A tyrosine exposed on a β-strand sits at the centre of this site, with lysines and arginines around its edge. The target is the KH-like domain of the GTPase Der from Sulfurimonas denitrificans, and the binder is a nanobody.

Target sequence: QHIKTSELNVVLEKALRRHQLPSMRGQIIRIYYATQYETRPPKIAIVMNKPRGLHFTYRRYLTNKLREAFSFSGTPVLFKAKKRG

Starting nanobody: QWQLVESGGGLVQAGGSLRLSCTASGFTISGNFVAWYRQTAGNEREWVAFIIDDDSTDYAKSVKGRFTISRDNAKNTVYLQMNSLKPEDTAVYYCATYGGPRGSFSGREYWGQGTPVTVSS

Modelled complex:
């Protein structure tokens, strides 16, 4: 299943409002957008200023929110953090 | 009025090369996430490569080392250079963009109509 980028980012925005990423060494972590670029398994690029800030616990949180919103079966969702300058 | 157009597909012998182009009209392709996909009959589209707004790239395992994605902002075009082509690379190739302006979650989706590539043995 492919999630439209606009729908994905609505869910992402809500997830970020409910549980913000912590700052890293006093620097704000900004996520600019996400897009799903593969299915089976779903792979999602997260374009952000500090990719190392997308730690394991937050990836798990996002996975849970995506499964809740889009009814993914128990398939792993893979995130690829990409820096945008 | 806003669209992506793929070109450069065709028939090529195994071991050969092709360069696909994905040209945007009506909007600026720079600053966007752009990806190439391919599709064979009866199958879902398979991701091939992407390039993001600062020219970072990534590739599917099946094409890594053989394909190179690049962008020419002056021509409003993203390229897929395909070298060492194999018969299993035969597909219709599509480009798509999903990203929006920096700092935006609005992500617009534009897709081309595809350019067919046939690699003969």
């Amino acid at each position: 299943q492919h999630i439209k980028t606009s729908e994905l980012n609505v869910v992402l925005e809500k997830a970020l409002r409910r549980h913000q990423l912590p700052s890293m060494r006093g620097q704000i972590i900004r996520i600019y957008y996400a897009t799903q670029y593969e299915t089976r398994p779903p792979k999602i690029a997260i374009v952000m200023n500090k990719p190392r800030g997308l730690h394991f616990t937050y990836r798990r949180y996002l996975t849970n929110k995506l499964r809740e919103a889009f009814s993914f079966s128990g398939t792993p969702v893979l995130f690829k953090a990409k820096k945008r300058g | 009025q806003w669209q992506l157009v793929e070109s450069g597909g065709g028939l090529v012998q195994a071991g050969g090369s092709l360069r696909l182009s994905c040209t945007a009209s009506g909007f600026t392709i720079s600053g966007n996430f752009v990806a190439w996909y391919r599709q064979t009959a009866g199958n879902e589209r398979e991701w091939v490569a992407f390039i993001i707004d600062d020219d970072s790239t990534d590739y599917a395992k099946s094409v890594k080392g053989r394909f190179t994605i690049s962008r020419d902002n002056a021509k409003n075009t993203v390229y897929l250079q395909m070298n060492s082509l194999k018969p299993e690379d035969t597909a219709v190739y599509y480009c798509a963009t999903y990203g929006g302006p920096r700092g935006s979650f609005s992500g617009r989706e534009y897709w081309g109509q595809g350019t067919p590539v046939t690699v003969s043995s």

All structures and binding outcomes here are computed predictions, not measurements. Numbering runs sequentially along each chain, without an antibody scheme.

The starting design is the first reference. Its F33, Y37, W47 and F50 gather around that tyrosine, target Y37, while its E44 and D58 form salt bridges with target R40 and K80. Every mutation is on the binder.

F50Y adds a hydroxyl to the CDR2 ring that rests against target Y37 and K82. Predicted affinity decreases sharply. The model finds no reliable binding mode, perhaps because this snug position cannot house an extra polar group.

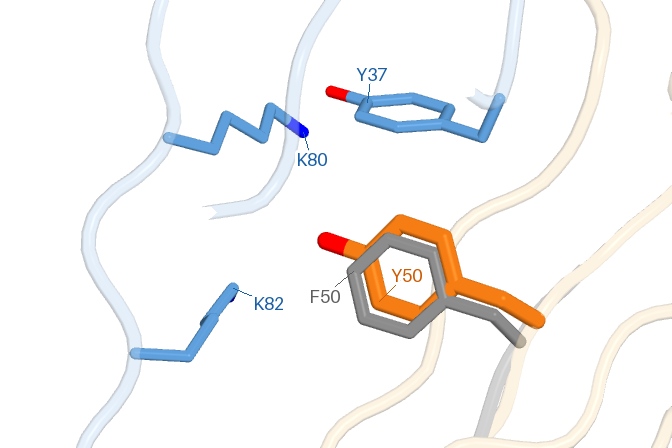
F50Y, with the old side chain in gray, the new one in orange and target Y37, K80 and K82 in blue. Each close-up shows one of several predicted models, with close polar atoms joined by dashes; the description keeps to bonds found in a majority of the models.

S56N enlarges a CDR2 serine that only grazes target K82 and K83. The variant scores far below the reference and cannot be placed with confidence. So light a contact explains little, though room beside the target chain may be limited.

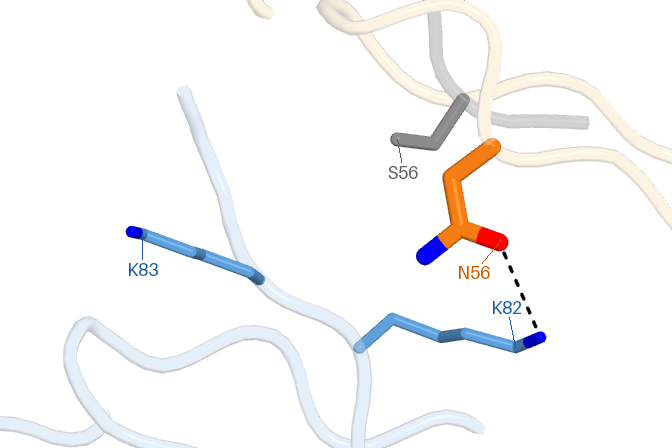
S56N beside target K82 and K83.

In CDR3, S104P replaces a serine in faint contact with target Y32 and Y33. Predicted affinity is essentially unchanged, and the reference stays. The proline has no lasting contact and binder E109 loses its packing against target T5, suggesting that S104 contributes little.

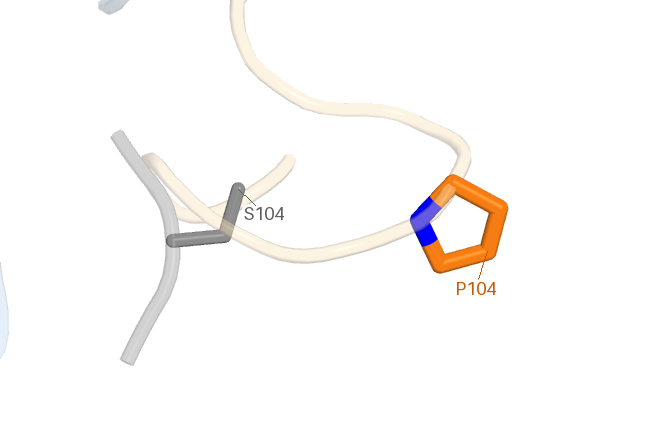
S104P, with the old binder superposed on the new pose.

Y98R exchanges a CDR3 tyrosine lying against target T5 and T35 for arginine. Predicted affinity increases greatly, and this variant becomes the reference. R98 still leans on target T35, hydrogen-bonds to H2 and makes backbone hydrogen bonds with T5 and T35. Elsewhere, binder F50 reaches target K80 and binder D54 reaches target R84 and G85, while binder F105 and E109 shed some packing. A long, flexible hydrogen-bond donor probably suits this polar corner better than a ring.

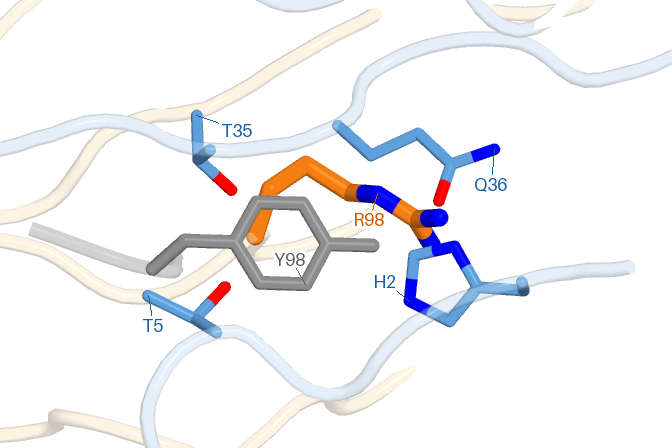
Y98R among target H2, T5, T35 and Q36.

T57K, R98Y and P101E come together. In CDR2, T57 bonds through its backbone to target K82; in CDR3, R98 holds target H2, T5 and T35, and P101 touches target Y33. The predicted effect is strongly negative. The pose shifts, and Y98 meets target T5, Y33 and N9 without the bond to H2. K57 keeps the backbone bond, and E101 finds no stable partner. Losing the arginine is a plausible cause, though it is not isolated here.

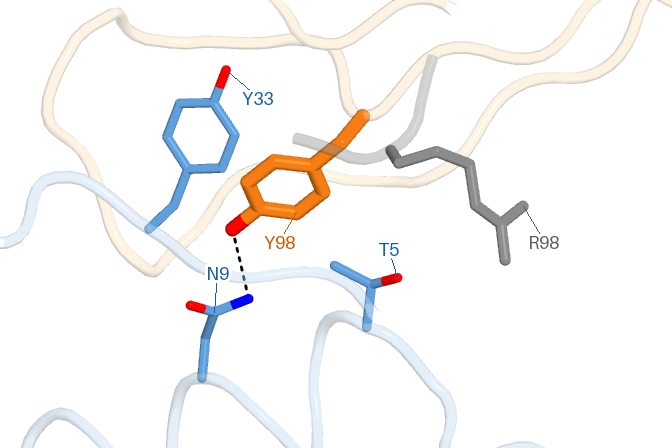
R98Y with target T5, N9 and Y33, the old binder superposed on the new pose.

T57K and P101E now join G103R, with R98 retained. The old threonine and proline contact target K82 and Y33 respectively, while the CDR3 glycine has no regular partner. The variant scores above the reference and replaces it, carrying all three mutations forward. E101 forms a salt bridge with target R84, which binder D53 and D54 largely release. K57 preserves the backbone bond, and R103 makes no persistent contact. The new charge pair may explain the gain, but the credit cannot be divided.

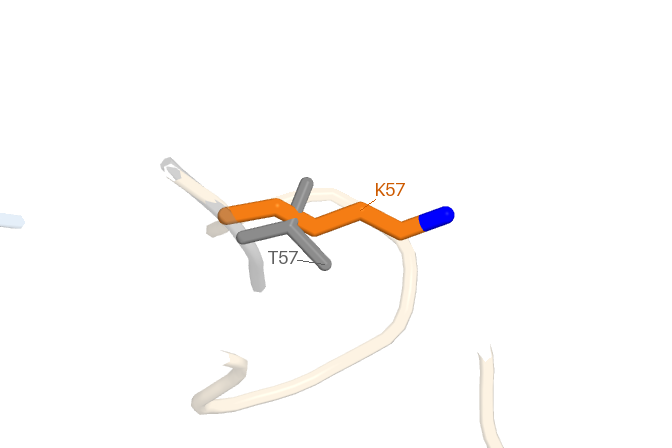
T57K, with no target residue near enough to be drawn.

F50L, G100W and S106N alter the ring against target Y37, K80 and K82, a CDR3 glycine brushing target Y33, and a CDR3 serine without steady contacts. Together they are predicted to weaken binding severely, and no dependable pose emerges. Leucine may cover too little surface, or tryptophan may crowd the loop.

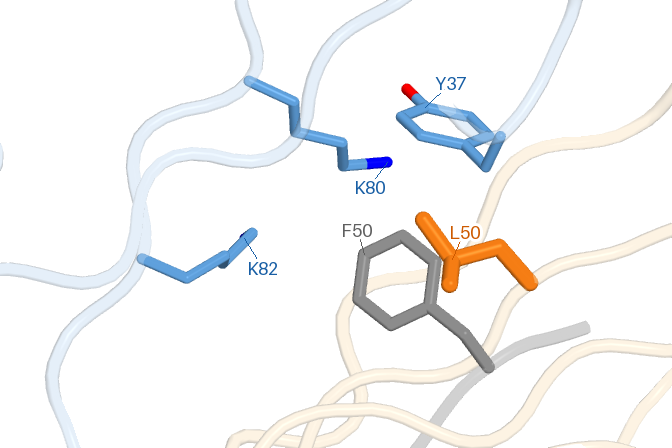
F50L beside target Y37, K80 and K82.

The next variant combines F33L, F50G and D58Q. F33, in CDR1, covers target Y33, T35, Y37 and A45; F50 also meets target Y37, and D58 in CDR2 pairs with target K80. By the model, this design is much less likely to bind. Its placement is uncertain, plausibly because two rings and a salt bridge disappear at once.

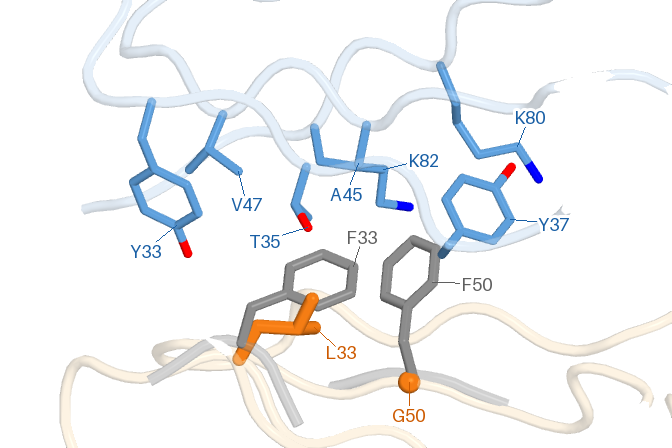
F33L and F50G overlaid on the earlier pose, with target Y33, T35, Y37, A45, V47, K80 and K82.

F33V, S56Q and E101G change the same CDR1 ring, a serine now hydrogen-bonded to the backbone of target K83, and the glutamate paired with target R84. Predicted affinity decreases steeply, leaving no trustworthy contacts to inspect. Valine has less reach than phenylalanine and glycine cannot form a salt bridge, but any of the three could be responsible.

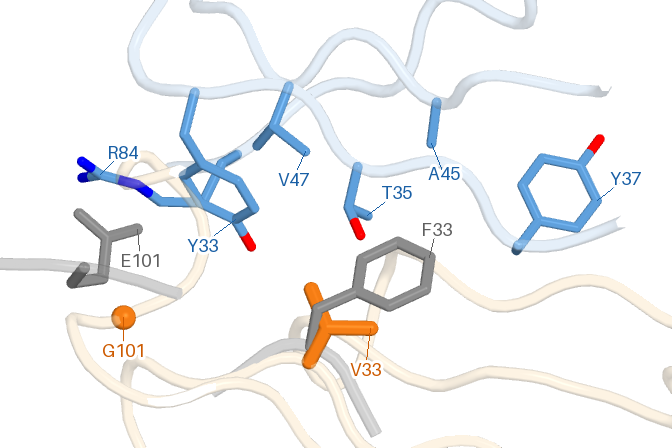
F33V and E101G overlaid on the earlier pose, near target Y33, T35, Y37, A45, V47 and R84.

F50E puts a charge where the ring meets target Y37, K80 and K82. Alongside it, S56T branches the serine bonded to target K83, and G107L enlarges a CDR3 glycine skimming target T5 and S6. The variant scores far below the reference, with no convincing pose. Nearby lysines might welcome an acid, but glutamate probably cannot replace aromatic packing.

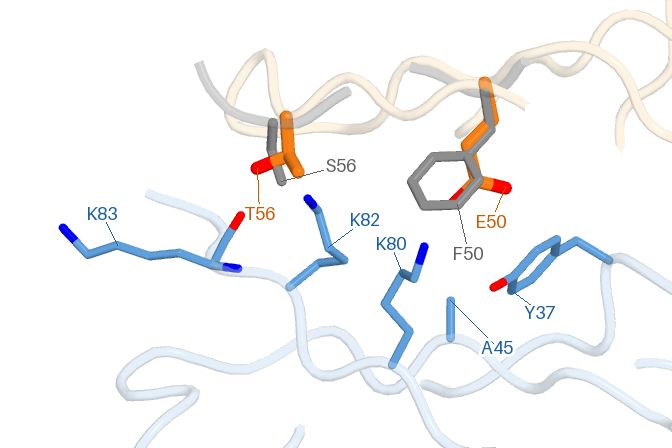
F50E and S56T on the earlier pose, with target Y37, A45, K80, K82 and K83.

D53S alone removes a CDR2 acid that now sits only loosely against target K83, R84 and G85. The predicted effect is large and negative, and the model cannot settle the complex. Direct contacts do not explain this; the aspartate may complement the basic patch at a distance or help shape its own loop.

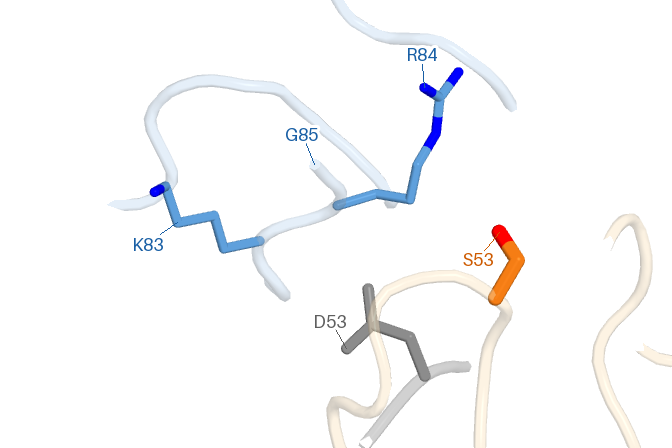
D53S on the earlier pose, near target K83, R84 and G85.

D53R, S56R and S106G replace that same acid, the serine bonded to target K83 and the unengaged CDR3 serine. Binding is predicted to weaken greatly, with no reliable arrangement found. Repulsion between the new arginines and target K82, K83 and R84 is a reasonable guess.

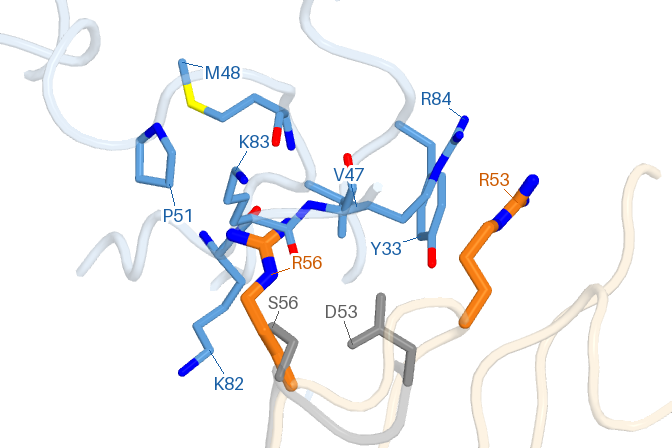
D53R and S56R on the earlier pose, with target residues including V47, K82, K83 and R84.

R98Y by itself swaps out the arginine that bonds with target H2, T5 and T35. Predicted affinity decreases by a wide margin. Y98 lies against target T5, N9 and Y33, and new backbone bonds from binder G31 and F33 do not compensate. This reversal isolates position 98 and suggests that its hydrogen bonds matter more than ring packing.

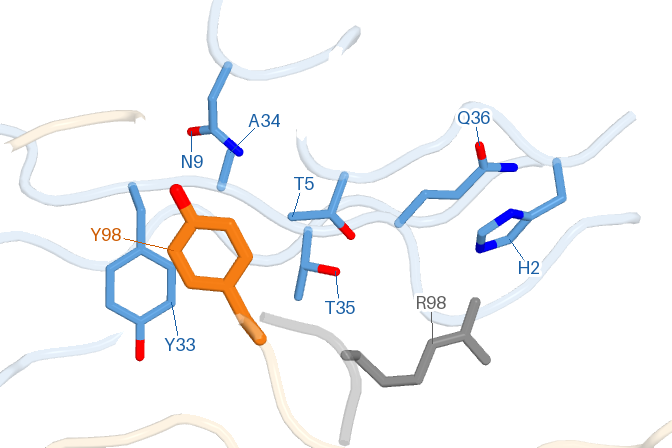
R98Y among target H2, T5, N9, Y33, A34, T35 and Q36.

K57T, R98Y and E101P restore starting residues where the reference contacts target K82, the H2 corner and R84, respectively. The result scores far lower. T57 retains the backbone bond, Y98 rests on target T5 and Y33, and P101 has no firm contact. Binder D53 takes back the salt bridge to target R84, so the missing arginine again seems the likeliest cause.

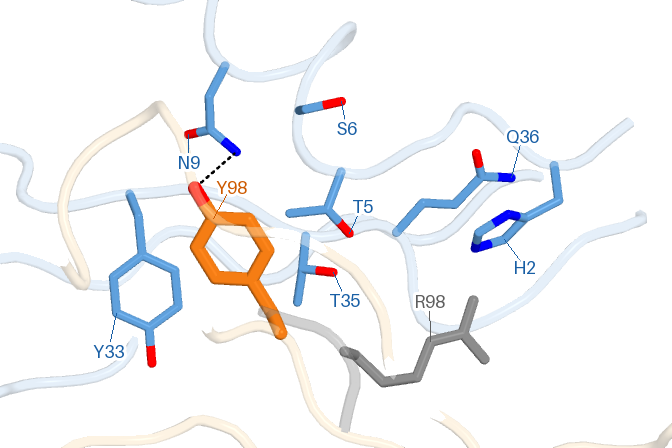
R98Y with target H2, T5, S6, N9, Y33, T35 and Q36.

S56N, R98Y and R103S change the partner of target K83, the partner of target H2 and an arginine with no fixed contact. The model rates this variant much less likely to bind and gives it no clear pose. S56N and R98Y are each costly alone, so nothing can be concluded about R103S.

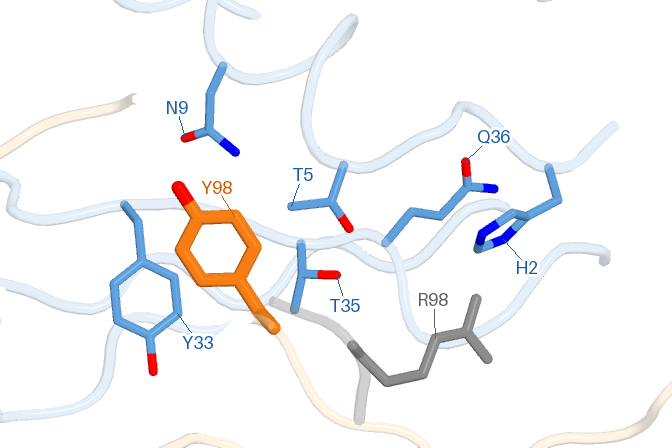
R98Y near target H2, T5, N9, Y33, T35 and Q36.

D58Y, R98K and G100N replace the acid paired with target K80, the arginine at target H2, T5 and T35, and the glycine close to target Y33. The predicted effect is heavily negative, and the complex is poorly defined. Lysine keeps the charge but lacks arginine's broad hydrogen-bonding head, although the other mutations could equally account for the loss.

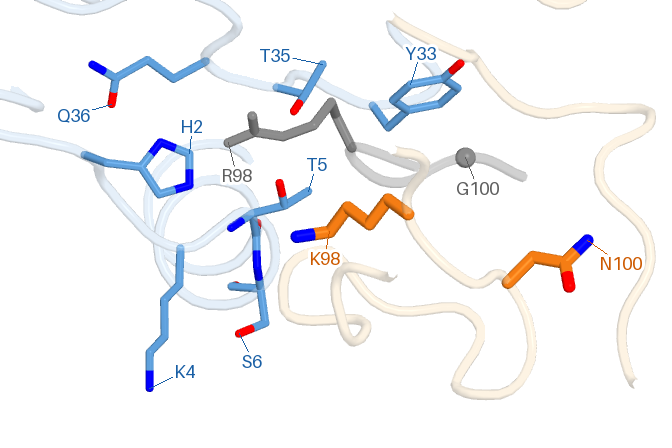
R98K and G100N on the earlier pose, with target H2, K4, T5, S6, Y33, T35 and Q36.

S56D, D58Y and G107P affect the bond to target K83, the salt bridge to target K80 and a glancing contact with target T5 and S6. Predicted affinity decreases drastically, and no credible pose remains. An acid at 56 apparently fails to make up for the one removed at 58, though proline could also distort CDR3.

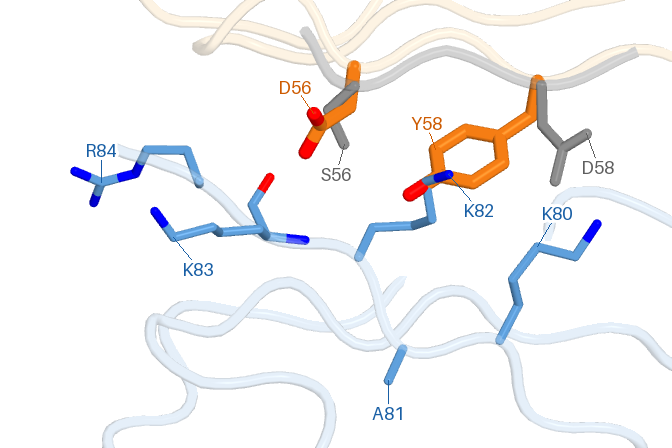
D58Y and S56D on the earlier pose, along target K80, A81, K82, K83 and R84.

E109L replaces a CDR3 glutamate that hydrogen-bonds to target H2 and to both the side chain and backbone of T5. This mutation is predicted to weaken binding substantially, and the nanobody has no assured placement. Leucine's side chain cannot accept hydrogen bonds, which probably undoes the polar network shared with binder R98.

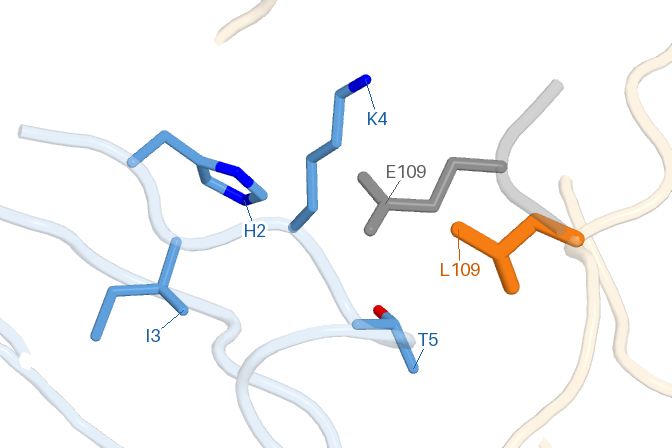
E109L beside target H2, I3, K4 and T5.

The best design overall carries T57K, Y98R, P101E and G103R, and its predicted affinity is far above that of the start.

Final nanobody: QWQLVESGGGLVQAGGSLRLSCTASGFTISGNFVAWYRQTAGNEREWVAFIIDDDSKDYAKSVKGRFTISRDNAKNTVYLQMNSLKPEDTAVYYCATRGGERRSFSGREYWGQGTPVTVSS

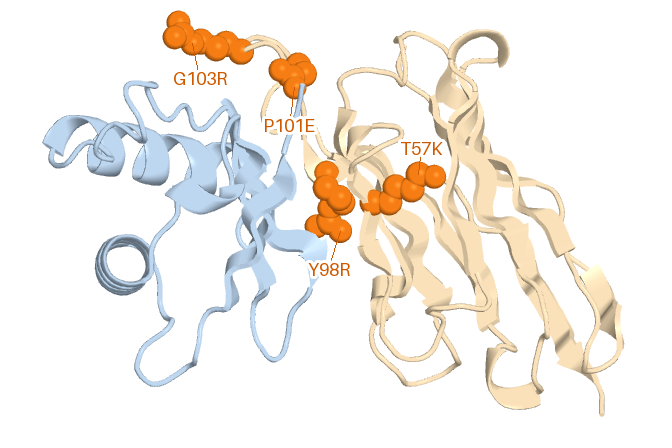
The final complex, with the target in pale blue, the binder in pale orange and side chains that differ from the start as orange spheres.

The predictions favor an aromatic centre with polar anchors on either side. Binder F33, Y37, W47 and F50 surround target Y37, and even an added hydroxyl at 50 is disfavored. At target H2, T5 and T35, the preference is for hydrogen bonding through binder R98 and E109, each supported by single mutations. The target's basic rim is met by acids: binder E44 at R40, D58 at K80 and E101 at R84, with binder D53 nearby. Of these, only D53 is tested alone, so the others rest on modelled contacts or combined mutations. CDR2 also follows the target chain through a small S56 and a backbone bond from 57 that forms with either threonine or lysine.

By the model, the things to avoid are stripping the central rings, enlarging S56, removing acids near the basic rim, and trading the hydrogen bonds at 98 or 109 for aromatic or aliphatic bulk. A light contact, as at binder 53, is no assurance that a position is free to change.